# Designing a minibinder against ADP-ribosylation/crystallin J1

The target is ADP-ribosylation/crystallin J1 from Cytophagales, possibly a single domain of it.

Target sequence: MKLYRPVGLKELELILAANAKAYPPRLQWQPIFYPVLNFEYARQIATRWNLDDELSGYAGFVTAFDINDAYIAQFEVQNVGAHLHNELWIPAESLAEFNTHIHGYIQVLAAYYGEKYTGKIQQTSVMAGFNAFEQLNYIAQLPKNDQAIVDVIKTDAVAIQVNFAYWQQTKQHPKTLACLQNVWQAMFPERALGVHQK

Starting binder: MEELIERLKELFKKKKLSEELLEKAIDAVYSLREGEDPEKGREAYEELFERAGSDEIMDVFKGLVVVALRERKERER

All structures and binding effects described here are computed, not measured.

## 1. S54L

The binder's Ser54 lies in a loop, and the starting design has no reliably modelled position on the target. What does a hydrophobic leucine do here?

Prediction: The variant is a poorer predicted binder. Its placement remains uncertain, so contacts cannot explain why. The starting sequence stays as the working design.

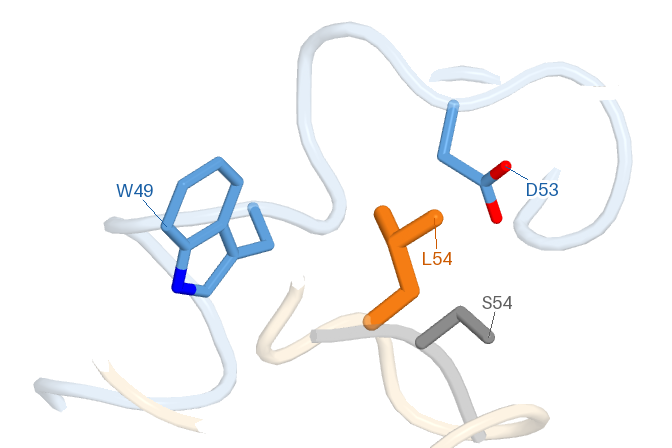
S54L near target Trp49 and Asp53, with the old side chain gray, the new one orange and target residues blue. These views use one predicted model apiece and draw its polar contacts as dashes; only those that persist from model to model count as bonds in the text.

## 2. L4F + L69R

The binder's Leu4 is in helix 1 and Leu69 in helix 4, neither with dependable contacts. How do an aromatic ring and a long, charged side chain fare?

Prediction: The modelled interaction gets much stronger, and this becomes the working design. Phe4 rests against target Trp29 and Pro31, while Arg69 hydrogen-bonds to target Gln78. Ring packing and a polar anchor may together settle the binder, though their shares are unknown.

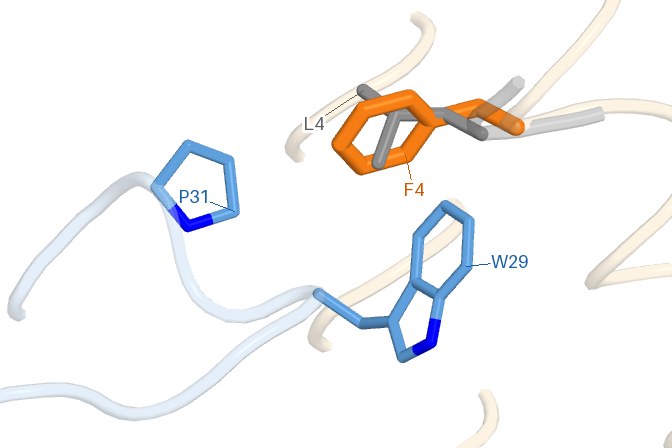
L4F beside target Trp29 and Pro31.

## 3. R42K + Y45H

In binder helix 3, Arg42 hydrogen-bonds to target Asn79, including its backbone. Tyr45 hydrogen-bonds to target Tyr41 and touches Val80 and His85. What follows when both shrink?

Prediction: The pair is expected to enhance affinity and is kept. Lys42 still bonds to Asn79, His45 bonds to the Val80 backbone, and binder Phe49 gains contact with target Tyr41. Smaller polar residues may fit this target loop better, but neither replacement is tested alone.

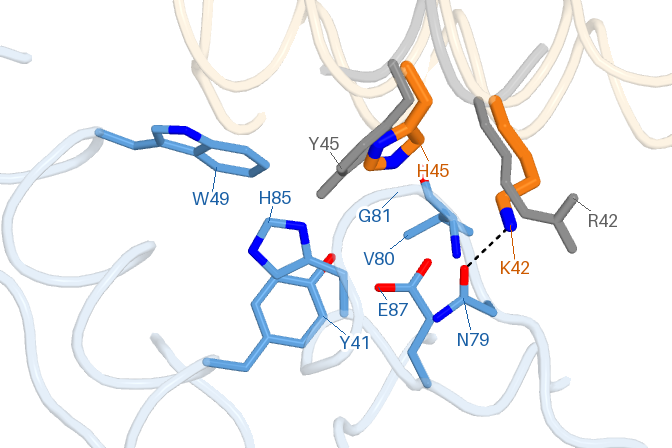
R42K + Y45H near target Tyr41, Asn79, Val80 and His85.

## 4. D55F

Asp55, in binder helix 4, only grazes target Tyr34, Trp49, Asn50 and Ser56. What happens when a phenyl ring replaces its charge?

Prediction: This variant is predicted to bind more tightly and becomes the working design. Phe55 nestles against target Pro6, Val7, Ile45, Trp49 and Asn50, and binder Asp59 gains a hydrogen bond to target Tyr34. The ring probably fills a largely nonpolar hollow that aspartate suits poorly.

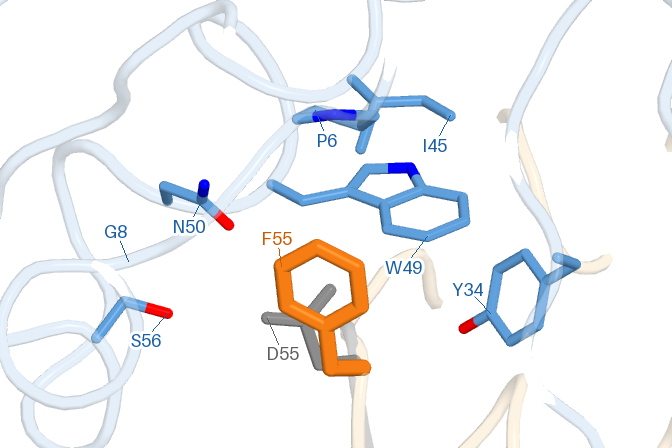
D55F among target Pro6, Ile45, Trp49 and Asn50.

## 5. R7K

Arg7, in binder helix 1, lies against target Trp29. Does exchanging it for lysine matter?

Prediction: The modelled interaction is essentially unchanged, and Arg7 stays. Lysine also meets Trp29, suggesting that either long, positive side chain can cover the ring.

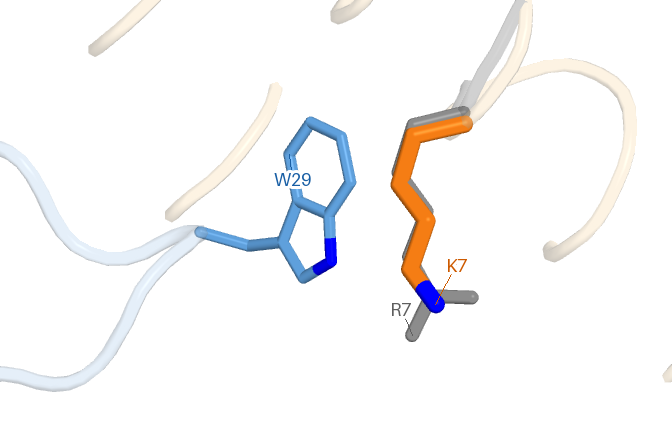
R7K beside target Trp29.

## 6. E46Q

Glu46, in binder helix 3, touches target Gly81 and hydrogen-bonds to the Ala82 backbone. What does removing its charge do?

Prediction: Expected affinity holds about level, and Glu46 is retained. Glutamine keeps the Gly81 contact without the hydrogen bond, so that bond appears to contribute little overall.

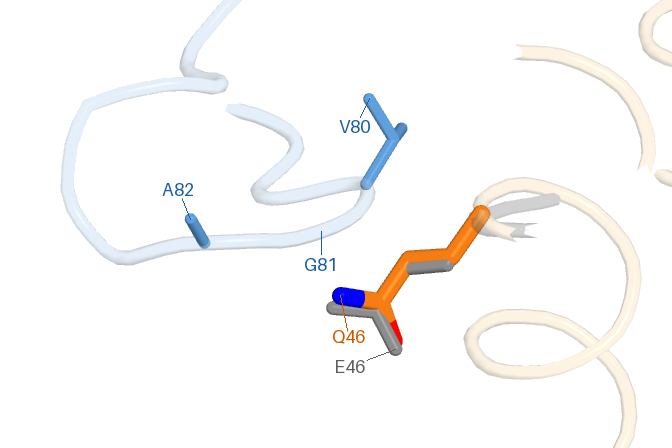
E46Q near target Val80, Gly81 and Ala82.

## 7. E46V

How does a short, branched valine compare with binder Glu46 against target Gly81 and Ala82?

Prediction: It makes a comparable predicted binder and is not adopted. Val46 only skims target Val80 and Gly81, and binder Glu50 loses its salt bridge to target Arg48. Neither that bridge nor close contact at position 46 seems essential.

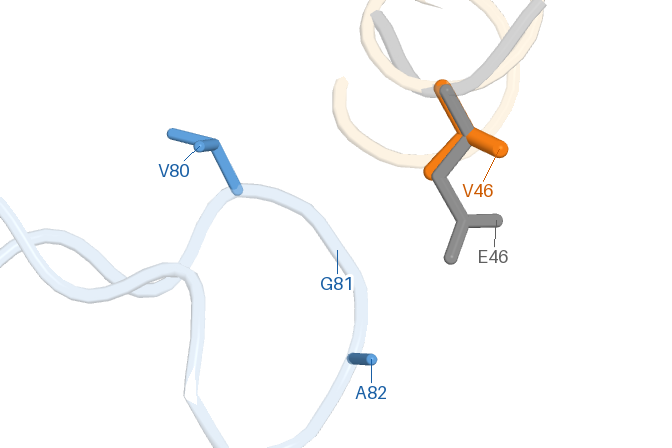
E46V beside target Val80, Gly81 and Ala82.

## 8. H45F + E56Y

Binder His45 touches target Val80 and bonds to its backbone. Glu56, in binder helix 4, contacts target Leu55 near the similarly charged Asp53. What comes of phenylalanine and tyrosine here?

Prediction: The variant is predicted to bind far more weakly and is dropped. Phe45 still touches Val80 but cannot hydrogen-bond through its ring, while Tyr56 keeps the Leu55 contact. The lost bond may outweigh any relief of charge repulsion, although tyrosine's bulk could also contribute.

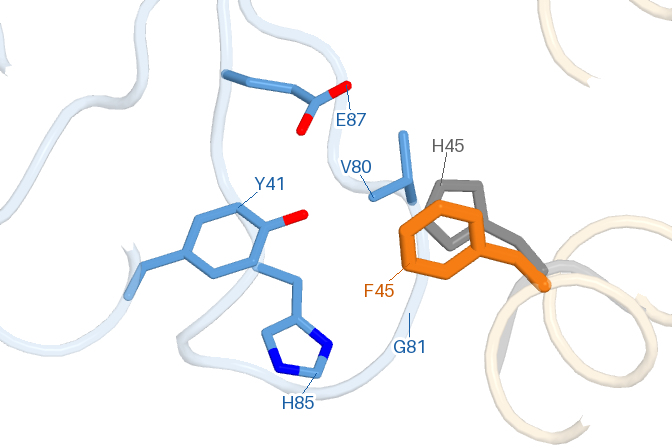
H45F near target Tyr41, Val80 and His85.

## 9. E3A + R7K

Glu3 and Arg7, a turn apart in binder helix 1, both lean on target Trp29. What if they change together?

Prediction: Modelled binding stays much the same, as does the working design. Ala3 and Lys7 both still reach Trp29, so this contact apparently needs neither original side chain.

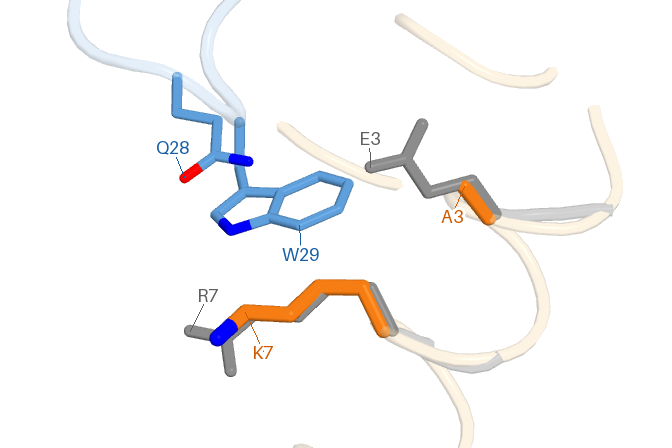
E3A + R7K beside target Gln28 and Trp29.

## 10. E3K + K62Y

Binder Glu3 touches target Trp29. Lys62, in binder helix 4, lies along target Ile32, Tyr34 and Trp89 and forms a salt bridge with Glu87. What do a charge reversal and a new ring bring?

Prediction: The modelled interaction gets much weaker, and both replacements are discarded. Lys3 hardly reaches Trp29. Tyr62 hydrogen-bonds to Glu87 but gives up the salt bridge and the Ile32 contact. Lysine's flexible chain and charged tip plausibly suit position 62 better, though E3K may share the cost.

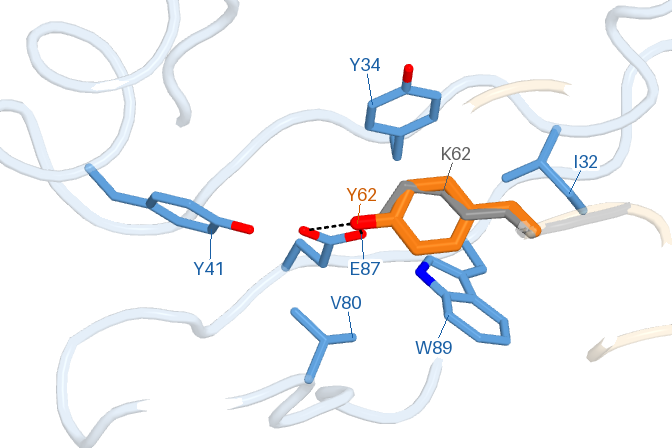
K62Y among target Ile32, Tyr34, Glu87 and Trp89.

## 11. E3A

What happens when binder Glu3, against target Trp29, is trimmed to alanine on its own?

Prediction: No appreciable change in affinity is expected, and Glu3 remains. Alanine preserves the contact, agreeing with variant 9 that the acidic group seems dispensable.

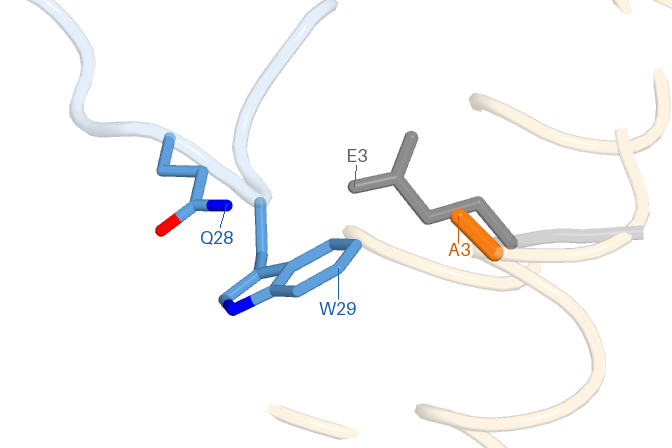
E3A beside target Gln28 and Trp29.

## 12. F55L

Binder Phe55 contacts target Pro6, Val7, Ile45, Trp49 and Asn50. How does leucine, also hydrophobic, compare?

Prediction: This replacement is expected to reduce affinity, so Phe55 stays. Of those partners, leucine keeps only Trp49. Hydrophobicity alone seems insufficient, and the hollow probably needs the ring's size and flat shape.

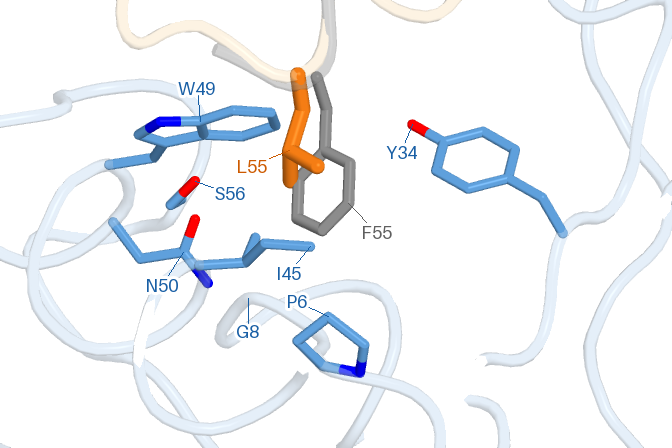
F55L among target Pro6, Ile45, Trp49 and Asn50.

## 13. V60R

Val60, in binder helix 4, just brushes target Trp29. What does arginine's longer reach do?

Prediction: The result is a poorer predicted binder and is set aside. Arg60 does settle against Trp29, so the contacts do not explain the decline. An added contact need not mean tighter predicted binding.

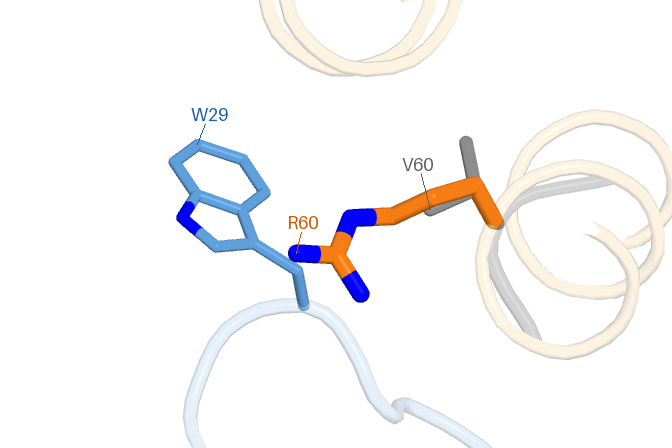
V60R beside target Trp29.

## 14. K42I + F55I

Binder Lys42 hydrogen-bonds to target Asn79 and touches Val80 and Gly81, while binder Phe55 occupies the hollow by target Trp49. How does isoleucine serve at both?

Prediction: The modelled interaction gets weaker, and neither is kept. Ile42 loses the hydrogen bond and scarcely meets the loop. Ile55 retains only Trp49, as leucine did. Either loss could account for the decline.

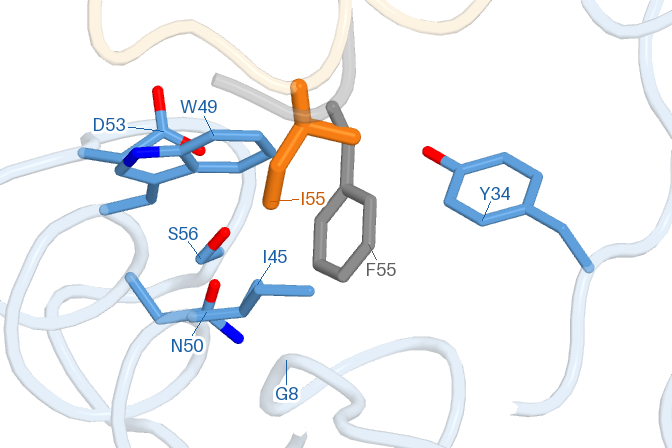
F55I near target Tyr34, Ile45, Trp49 and Asn50.

## 15. F4I + E46Y

Binder Phe4 covers target Trp29 and Pro31, and binder Glu46 meets target Gly81 and Ala82. What if the first loses a ring and the second gains one?

Prediction: A large reduction in affinity is expected, and the working design stands. Ile4 loses Pro31, while Tyr46 touches target Gly81 and His85 without bonding to Ala82. Since position 46 tolerates glutamine and valine, losing Phe4 is a plausible cause, but the bulkier tyrosine cannot be excluded.

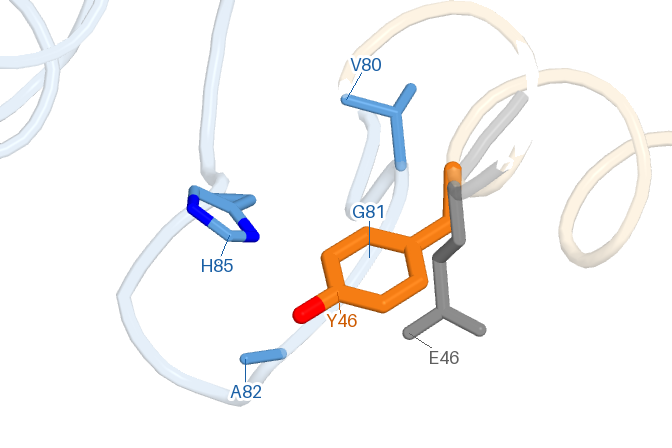
E46Y near target Gly81, Ala82 and His85.

## 16. F55I + R69H

In binder helix 4, Phe55 fills the hollow by target Trp49, and Arg69 bonds to target Gln78. How do isoleucine and histidine perform?

Prediction: This is a much poorer predicted binder and is not retained. Ile55 again holds only Trp49, His69 makes no lasting target contact, and binder Lys62 slips off target Trp89. Loosening both ends of the helix may explain the steeper fall than in variant 14.

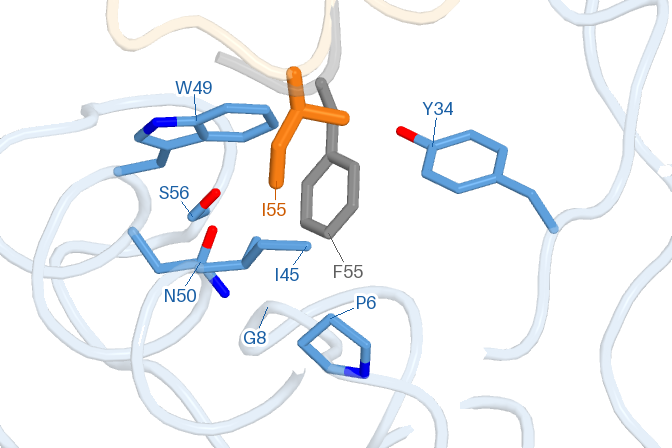
F55I among target Pro6, Ile45, Trp49 and Asn50.

## 17. H45R + F49V

In binder helix 3, His45 bonds to the backbone of target Val80, and Phe49 contacts target Tyr41, Arg48, Trp49 and His85. What follows from lengthening one and shortening the other?

Prediction: The variant is predicted to bind much more weakly and is passed over. Arg45 only grazes target Asn79 and Val80, Val49 keeps just Trp49, and binder Lys42 loses its bond to Asn79. The helix probably loses both polar and nonpolar support, with neither replacement separable as the cause.

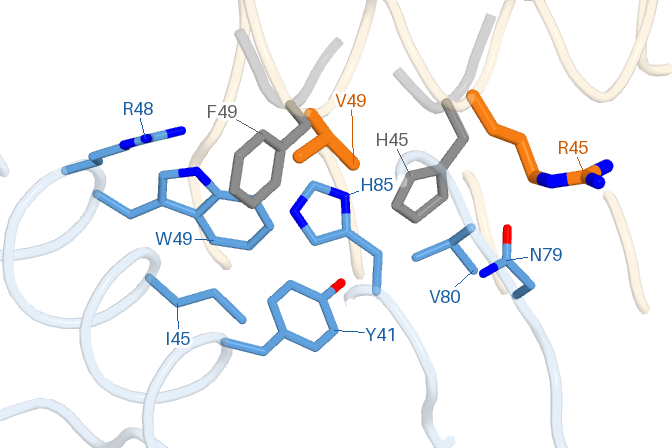
H45R + F49V near target Tyr41, Arg48, Trp49, Val80 and His85.

## 18. F55R + R69L

Binder Phe55 sits in the hollow by target Trp49, and binder Arg69 bonds to target Gln78. What if the first becomes charged and the second nonpolar?

Prediction: The modelled interaction gets weaker, leaving the working design unchanged. Arg55 touches Trp49 and hydrogen-bonds to target Tyr34 and the Pro6 backbone, but lies near the target's positive Arg5. Leu69 trades Gln78 for target Trp89. The new contacts apparently fail to offset lost packing, the lost bond and possible repulsion.

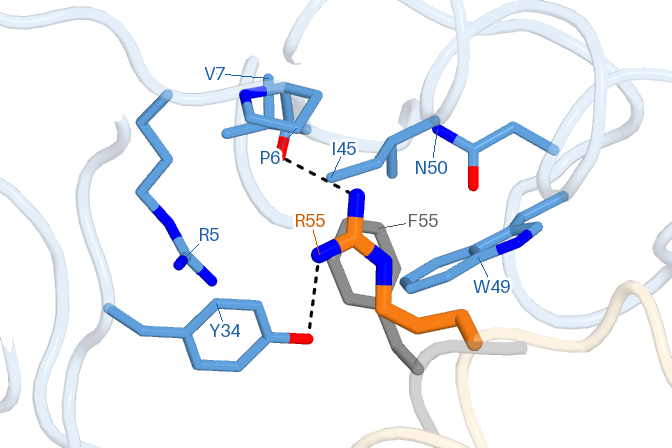
F55R near target Arg5, Pro6, Tyr34 and Trp49.

## What this target wants from a binder

The best design comes from variant 4 and carries L4F + R42K + Y45H + D55F + L69R. It is a far better predicted binder than the start, with a confidently modelled interface.

Final binder: MEEFIERLKELFKKKKLSEELLEKAIDAVYSLREGEDPEKGKEAHEELFERAGSFEIMDVFKGLVVVARRERKERER

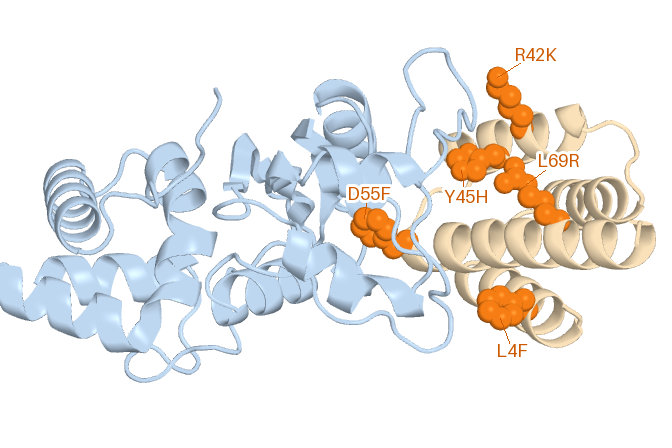
The final complex, with the target pale blue, the binder pale orange and side chains that differ from the start as orange spheres.

The predictions most clearly favor phenylalanine at binder position 55, in the hollow by target Ile45 and Trp49. On evidence from paired replacements, they also favor rings at position 4, against target Trp29 and Pro31, and at position 49, against target Tyr41 and Trp49.

Around these rings, they favor polar side chains of suitable reach, again judged in pairs: binder Lys42 and His45 for target Asn79 and Val80, binder Lys62 for target Glu87, and binder Arg69 for target Gln78. Binder positions 3, 7 and 46 tolerate modest changes.

The predictions disfavor smaller or charged residues at binder position 55, leucine at 54 and arginine at 60. Extra rings offer no general gain, since every variant adding tyrosine at 46, 56 or 62, alongside another replacement, is predicted to bind far more weakly.